# A nanobody on the helices of a pentatricopeptide repeat protein

One leucine, near the end of a target helix, is surrounded by side chains from the starting nanobody's framework, CDR1 and CDR3. It belongs to a largely hydrophobic site on a pentatricopeptide repeat-containing protein from Pentapetalae, possibly a single domain of the full protein. All structures and binding outcomes here are computed, and none has been checked by experiment.

Target sequence: MELFCSLPNKGLQPDVWTYNIMIKGLCKERLTNEACILLEQIDGNCCPPNDVTYNTIIKGLLQNNETSKAMKYLQMMVGKGFLTDATIAAMCVDMLSADKIEKNV

Starting nanobody: QVQLVESGGGLVQAGDSLRLSCAASGRTSSLYVMGWFRQAPGKERERVASIILYGGRTDYADSVKGRFTISRDNAKRTLYLQMNTLKPEDTAVYYCAALSFTGERYWGQGTQVTVSS

The two are predicted to dock like this:
């Protein structure tokens, strides 16, 4: 993780677009913990996450049934002034209509 | 905790308008999405309309598009459903619902809307 961020020290640092692709790929491989770690390290060390970064990780977490983590990133996202895209909005609306007892997690 | 209290239901004639209110109290700053649901006798509960509390994105069931409008008064923490051109098919108990950032869902007690022909 540290090594990854330090590799582009000659002004060839990966941009947020590259990190967003990596996060999406990790989520597709069900490596959601690794995706979260990458986001946290990028945020602290390389470049600020943007709205696409947050929408990507939230979507990945929801698709992997990690709702508690997804909602934490959602709260961080809106706290930074970013808005959800249409896909995340639809997923949140679907959670509102679900029949399961949501308080017992 | 969040409490939701609906009001504004009643008996109306087909073609009439009605406005439902949902007063939210408690830790309402933790809420992310709110919506209106309805359940007619012998039928499953269905979503009517929803609103994302950040940015104001709205969504409607096809059966109510163009007739119903969801809105929110931020200062009063009140959710509204303006129902125009009511039909007998709109007869149901209408529920207010909310989802928090911690994944908790809250429901009101419901308010009866009856539309006679």
């Amino acid at each position: 993780m540290e090594l990854f961020c330090s590799l582009p020290n000659k002004g060839l640092q990966p941009d947020v677009w590259t990190y967003n692709i990596m996060i999406k790929g990790l989520c597709k491989e069900r490596l959601t913990n690794e995706a979260c770690i990458l986001l946290e390290q990028i945020d602290g060390n390389c470049c600020p996450p943007n709205d696409v970064t947050y929408n990507t990780i939230i979507k990945g977490l929801l698709q992997n049934n990690e709702t508690s983590k997804a909602m934490k990133y959602l709260q961080m996202m809106v706290g930074k002034g970013f808005l959800t895209d249409a896909t995340i909005a639809a997923m949140c609306v679907d959670m509102l209509s679900a029949d399961k007892i949501e308080k017992n997690v | 905790q969040v409490q939701l209290v609906e009001s504004g239901g009643g008996l109306v004639q087909a073609g009439d308008s009605l406005r439902l209110s949902c007063a939210a109290s408690g830790r309402t700053s933790s809420l992310y999405v709110m919506g209106w649901f309805r359940q007619a006798p012998g039928k499953e509960r269905e979503r009517v309309a929803s609103i994302i509390l950040y940015g104001g994105r709205t969504d409607y069931a096809d059966s109510v598009k163009g007739r119903f409008t969801i809105s929110r008064d931020n200062a009063k923490r009140t959710l509204y459903l303006q129902m125009n051109t009511l039909k007998p098919e709109d007869t149901a108990v209408y529920y207010c619902a909310a989802l928090s950032f911690t994944g908790e869902r809250y429901w009101g007690q419901g308010t009866q809307v009856t539309v006679s022909s």

That leucine is the target's Leu96. Numbering runs sequentially along each chain, with no antibody scheme. Every variant is built on the running best, initially the starting nanobody, and compared with it.

## The helical face and its edge

Does I52D+L99F+F101Y give the nanobody better affinity than the running best? Yes, predicted affinity improves. In CDR3, Leu99 packs only on the target's Met95, whereas Phe99 also reaches Met71, Cys92 and Leu96, plausibly filling that greasy surface better. The binder's Tyr101 keeps target Leu74 and Val78 but loses Gln75, and its Asp52 rests on Ala89 as the isoleucine did. No edit can be credited alone, and all three carry forward.

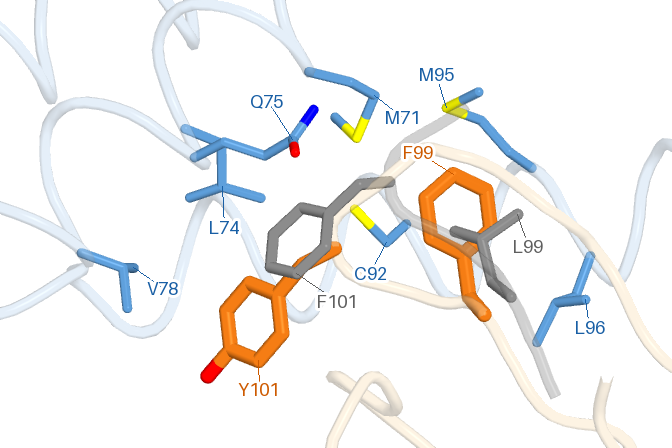
L99F and F101Y beside target Met71, Leu74, Val78, Cys92, Met95 and Leu96, with old side chains gray, new ones orange and target residues blue. Dashes in these pictures mark polar contacts in a single prediction; the description keeps to bonds found in a majority of the models.

Does R57S bring about stronger binding? Yes, the model strengthens it. In CDR2, Arg57 packs on the target's Ala86, while serine makes no lasting contact. The binder's Tyr101 regains Gln75, and its Tyr54 replaces its Tyr32 against target Thr84. Perhaps a long, charged side chain is awkward beside a small nonpolar alanine. The serine stays.

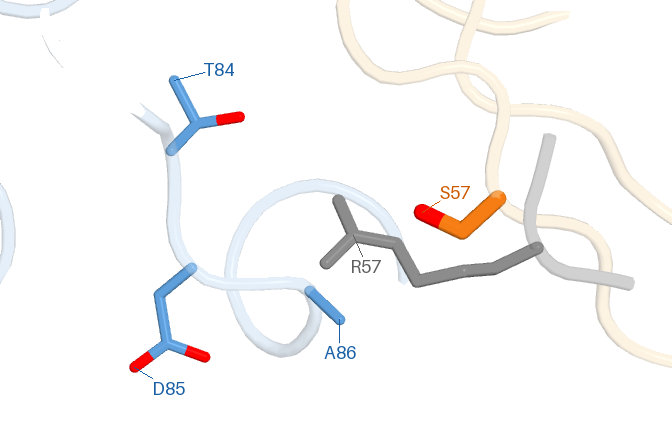
R57S near target Thr84, Asp85 and Ala86.

How would binding shift with Y32F+S50H+G55S+G103S? It is predicted to strengthen. In CDR1, Phe32 keeps the tyrosine's packing on target Leu74, Ile88, Ala89 and Cys92, giving up a hydrogen bond to the Ala89 backbone. The binder's His50 adds Ala90 to the existing Val93 contact, and the new serines only graze the target.

Polar contacts appear elsewhere: binder Asp52 hydrogen-bonds to target Thr84, binder Arg45 bonds to the Leu96 backbone, and binder Arg105 forms a salt bridge with target Asp99. The credit cannot be divided, and all four edits enter the running best.

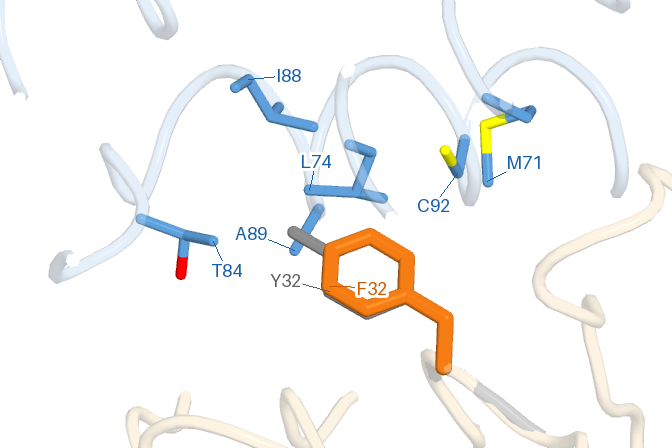
Y32F among target Leu74, Ile88, Ala89 and Cys92.

## Side chains across the three CDRs

Is Y54L+T102E+R105F better, worse or the same for binding? Worse, by prediction. The binder's Tyr54 packs on the target's Phe82 and hydrogen-bonds to its backbone, while leucine keeps only Val78 and Thr84. Binder Phe105 packs on Met95 and Leu96 but cannot pair with target Asp99, and Glu102 loses the threonine's faint touch on Gln75. The lost polar contacts are a plausible cause.

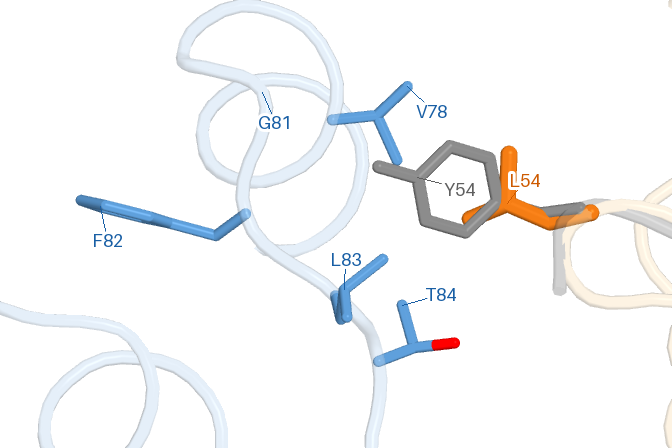
Y54L beside target Val78, Phe82 and Thr84.

Would you agree that F32L+H50Y+F99W+R105W makes a better binder? The prediction disagrees, finding it far worse. The model cannot place this variant reliably, so its contacts are unknown. The edits shrink the binder's Phe32, enlarge two residues already packed against the helices and remove the partner of target Asp99. Any of these could matter.

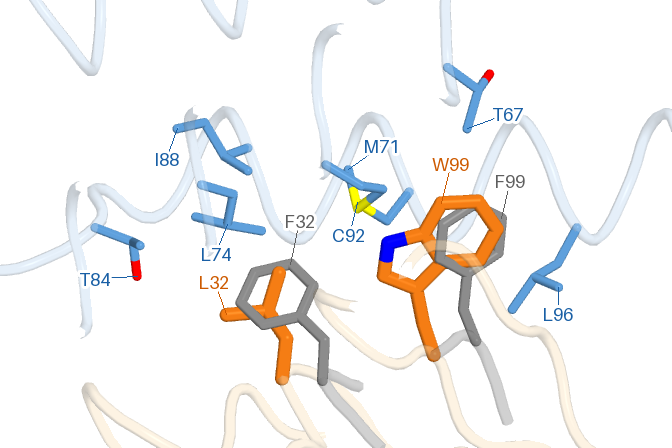
F99W and F32L with target Met71, Leu74, Ile88, Cys92 and Leu96.

Suppose V33Y+H50Y+S57M+S103L were present: would the nanobody bind more poorly? Yes, far more poorly in the model, again without a dependable binding position. Every edit adds bulk. The binder's Val33 and His50 both already lie against target Val93, so two tyrosines may crowd that spot, though the cause is not isolated.

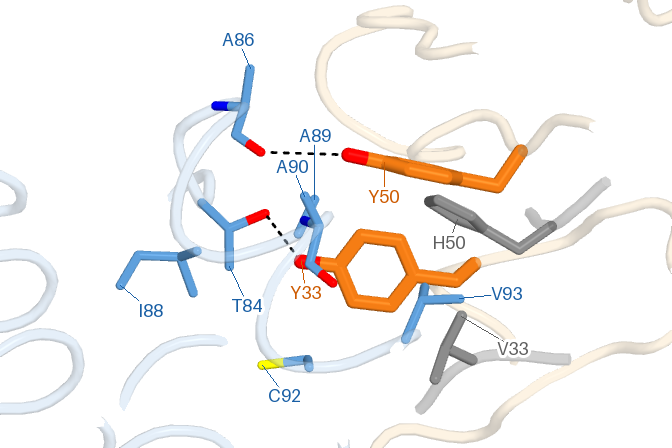
H50Y and V33Y near target Ala89, Ala90 and Val93.

## Around the target's Leu96 and Leu74

Does A97T improve affinity over the running best? No, predicted affinity is about equal. At the base of CDR3, threonine packs on the target's Leu96 just as alanine does. There seems to be room for a slightly larger side chain, but it finds no new partner, and Ala97 stays.

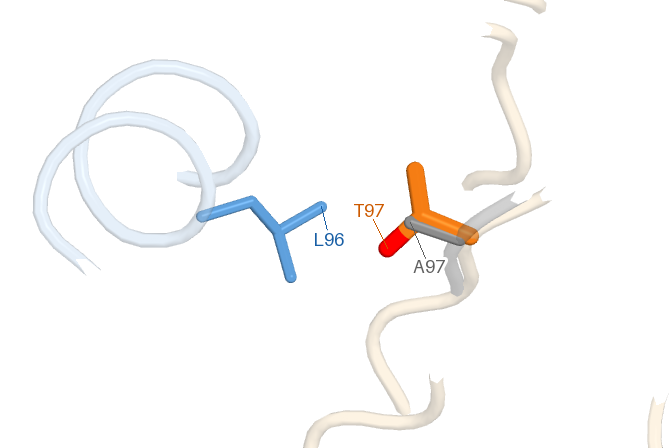
A97T against target Leu96.

Does F32T lead to stronger binding? No, computed binding weakens greatly. The phenylalanine sits against target Leu74, Ile88, Ala89 and Cys92, whereas threonine merely brushes Leu74 and Cys92. The binder's His50 also loses Ala90, and its Tyr54 loses Phe82. A small polar residue apparently leaves this hydrophobic patch unfilled and unsettles CDR2 as well.

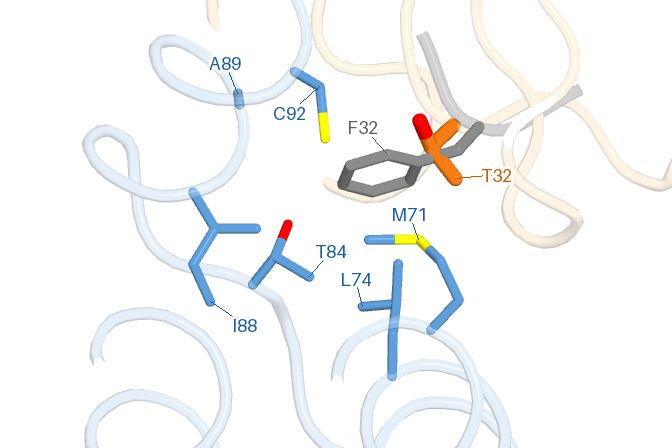
F32T among target Leu74, Ile88, Ala89 and Cys92.

Which way would binding move with V33A+Y101F+S103G? It would likely weaken, the model says. The binder's Phe101 retains the tyrosine's contacts with target Leu74, Gln75 and Val78. Alanine at binder position 33, however, only skims Val93, and glycine at 103 gives up light touches on Thr67 and Ser68. Framework Trp107 also loses its hydrogen bond to target Asp99. Several small losses may add up.

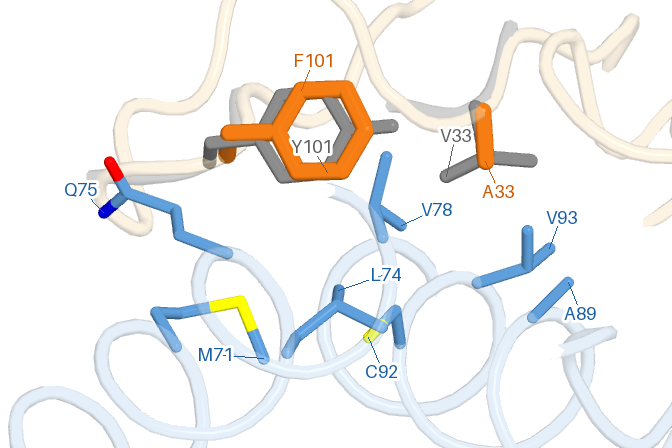
Y101F and V33A with target Leu74, Gln75, Val78, Ala89 and Val93.

## The Thr84 loop and the neighbouring helices

Is S55R better, worse or the same as the running best? About the same, as computed. The binder's Ser55 hardly touches target Thr84, while arginine hydrogen-bonds to that residue's backbone and packs on Ala86. Meanwhile, binder Asp52 loses its bond to Thr84, and binder Arg45 loses its hold on target Leu96 and Ile101. Gains and losses may cancel, and the serine remains.

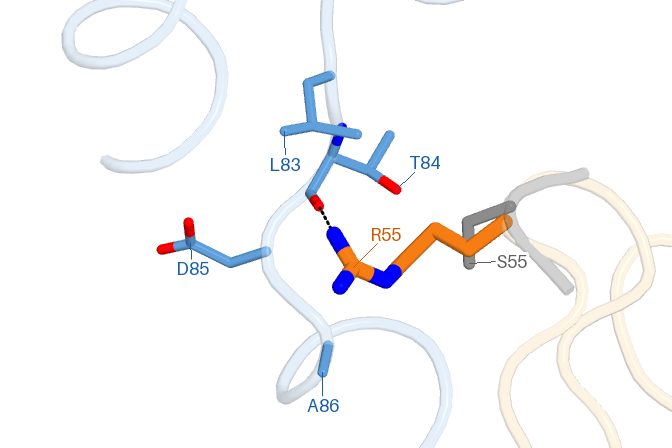
S55R beside target Thr84 and Ala86.

Is it fair to call F32L a better binder? No, it is predicted to be far worse. Of the phenylalanine's partners on the target, leucine keeps only Leu74, letting go of Ile88, Ala89 and Cys92. The binder's His50 loses Ala90, and its Arg45 loses backbone bonds to target Leu96 and Asp99. Since threonine fares badly too, the patch probably needs the reach and flat face of a ring, beyond simple hydrophobicity.

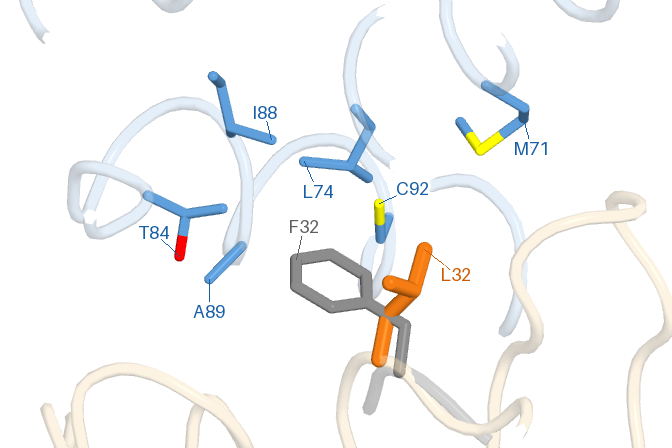
F32L among target Leu74, Ile88, Ala89 and Cys92.

With F32R+Y54A+A97I+S103G in place, would binding be poorer? Yes, predicted binding is far poorer, and no trustworthy complex emerges. The binder trades Phe32 for a charge at a nonpolar patch, and loses the Tyr54 ring that lies on target Val78 and Phe82. The earlier single edits make position 32 a strong suspect, although the other changes may contribute.

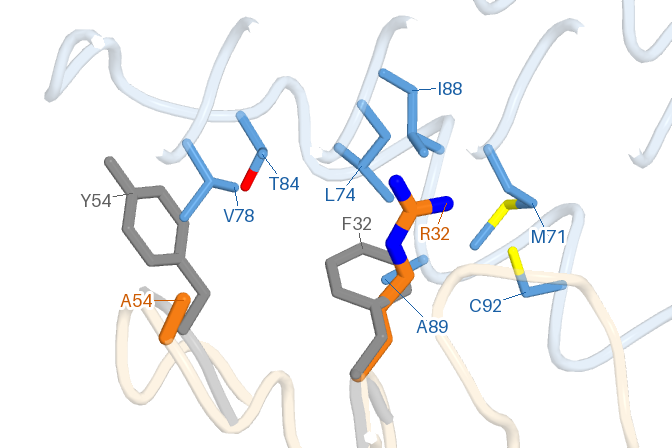
F32R and Y54A, laid onto the earlier design's pose, near target Leu74, Val78, Thr84, Ile88 and Cys92.

Does S55L give better affinity? No, modelled affinity is about level. Leucine packs on the target's Leu83 and Ala86, which the serine does not reach. As with arginine here, binder Asp52 loses its Thr84 bond and binder Arg45 loses target Leu96 and Ile101. Extra contact at this edge seems to come at a matching cost, so the edit is not kept.

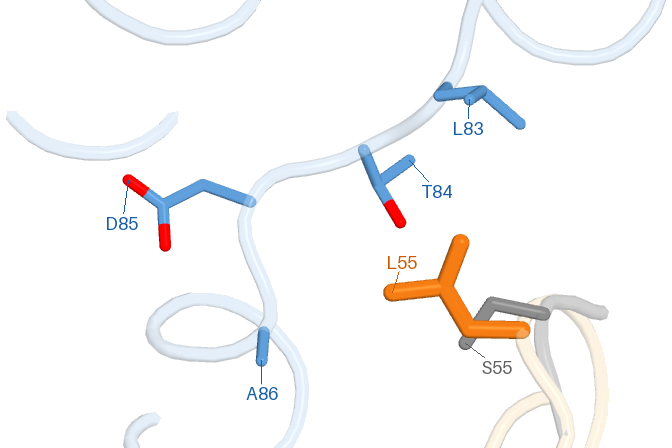
S55L beside target Leu83, Thr84 and Ala86.

Does S57M tighten binding? No, predicted binding roughly matches the running best. Methionine packs on the target's Ala86, which serine only grazes, and binder Tyr54 picks up Leu83. Because this long neutral side chain is tolerated, the earlier arginine's drawback may have been its charge more than its length.

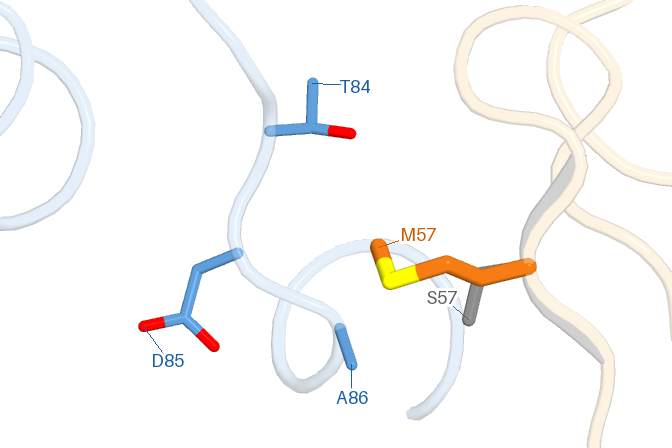
S57M near target Thr84, Asp85 and Ala86.

How would binding respond to S57N? It is expected to stay about where it is. Asparagine loses the serine's slight touch on target Ala86 and finds no steady partner. With serine, methionine and asparagine all comparable, this binder position appears to contribute little directly. Ser57 stays.

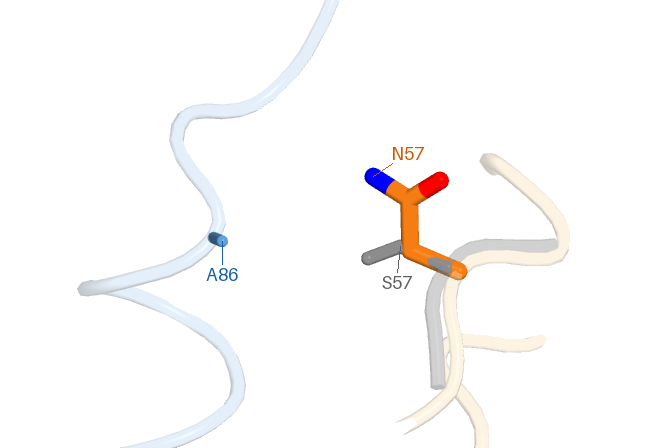
S57N near target Ala86.

Does S55Y come out better, worse or the same? Worse, in the prediction. Tyrosine packs on the target's Leu83, but binder Tyr54 loses its hydrogen bond to the Phe82 backbone, Asp52 comes off Ala89, and Arg45 loses its Leu96 bond. Arginine and leucine are tolerated here and spare the Tyr54 bond, so the rigid ring may be displacing its neighbours.

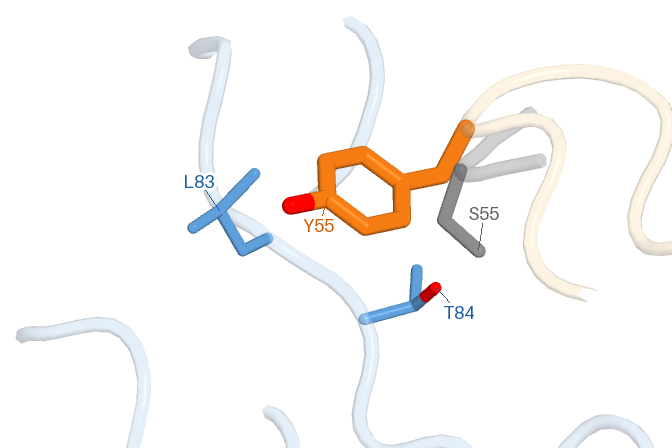
S55Y beside target Leu83 and Thr84.

## CDR1 and CDR3 against the helices

Would you back F32L+S55A+A97F+R105Y as a better binder? The model does not, rating it far worse and finding no convincing way to dock it. F32L is already very costly alone and could suffice to explain this. The variant also puts a large ring where binder Ala97 meets target Leu96 and removes the arginine that pairs with target Asp99, but those effects cannot be separated.

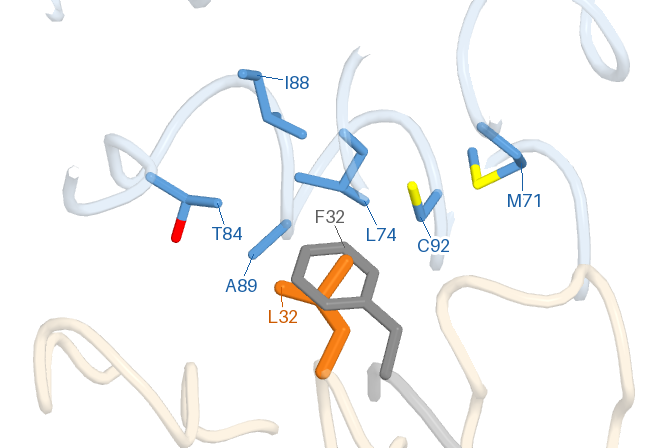
F32L with target Met71, Leu74, Ile88, Ala89 and Cys92.

If the nanobody carried F32Y+V33L+A97S+F99W, would it bind more poorly? Yes, far more poorly by prediction, with its position on the target unresolved. Earlier designs accommodate tyrosine at binder position 32, so that edit alone is an unlikely explanation. Leu33 and Trp99 may overfill the space along target Cys92 to Leu96, and Ser97 brings a hydroxyl to a hydrophobic contact. None is tested alone.

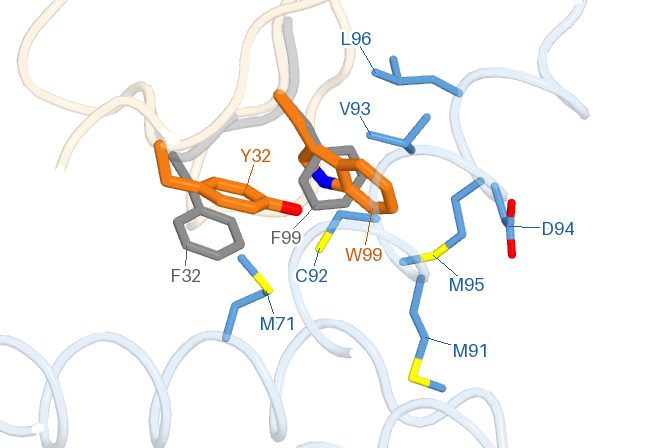
F32Y and F99W, laid onto the earlier design's pose, near target Met71, Cys92, Met95 and Leu96.

## The whole interface

The best design overall carries Y32F+S50H+I52D+G55S+R57S+L99F+F101Y+G103S. It is predicted to bind far better than the starting nanobody, with a confidently modelled interface.

Final nanobody: QVQLVESGGGLVQAGDSLRLSCAASGRTSSLFVMGWFRQAPGKERERVAHIDLYSGSTDYADSVKGRFTISRDNAKRTLYLQMNTLKPEDTAVYYCAAFSYTSERYWGQGTQVTVSS

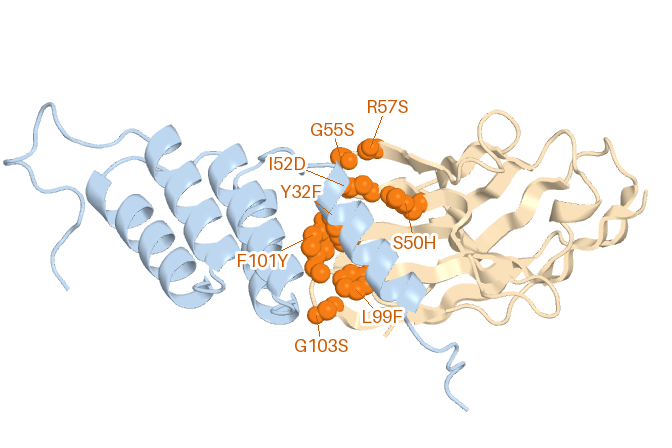
The final complex, with the target pale blue, the binder pale orange and side chains that differ from the start shown as orange spheres.

The predictions favor aromatic rings on the target's hydrophobic helices. The clearest case is binder position 32, where phenylalanine spans Leu74, Ile88, Ala89 and Cys92, and leucine or threonine is far worse. With support only from combined edits, they also favor binder Phe99 over Met71, Cys92, Met95 and Leu96, and a ring at 101 along Leu74, Gln75 and Val78. Between these, modest side chains fit: the binder's Val33 and His50 on target Val93, and alanine or threonine at 97 on Leu96.

Polar contacts border this core in the favored model. The binder's Tyr54 bonds to the Phe82 backbone, its Asp52 to Thr84, and its Arg105 pairs with target Asp99. Framework Arg45 and Trp107 hold the target from Leu96 onward, while Phe37 covers Val93, Leu96 and Ser97.

At binder positions 55 and 57, serine is enough, and extra contact brings no predicted gain. The predictions argue against tyrosine at 55, arginine at 57 and, less certainly, enlarging several already packed residues at once. Above all, they favor keeping the aromatic ring at position 32.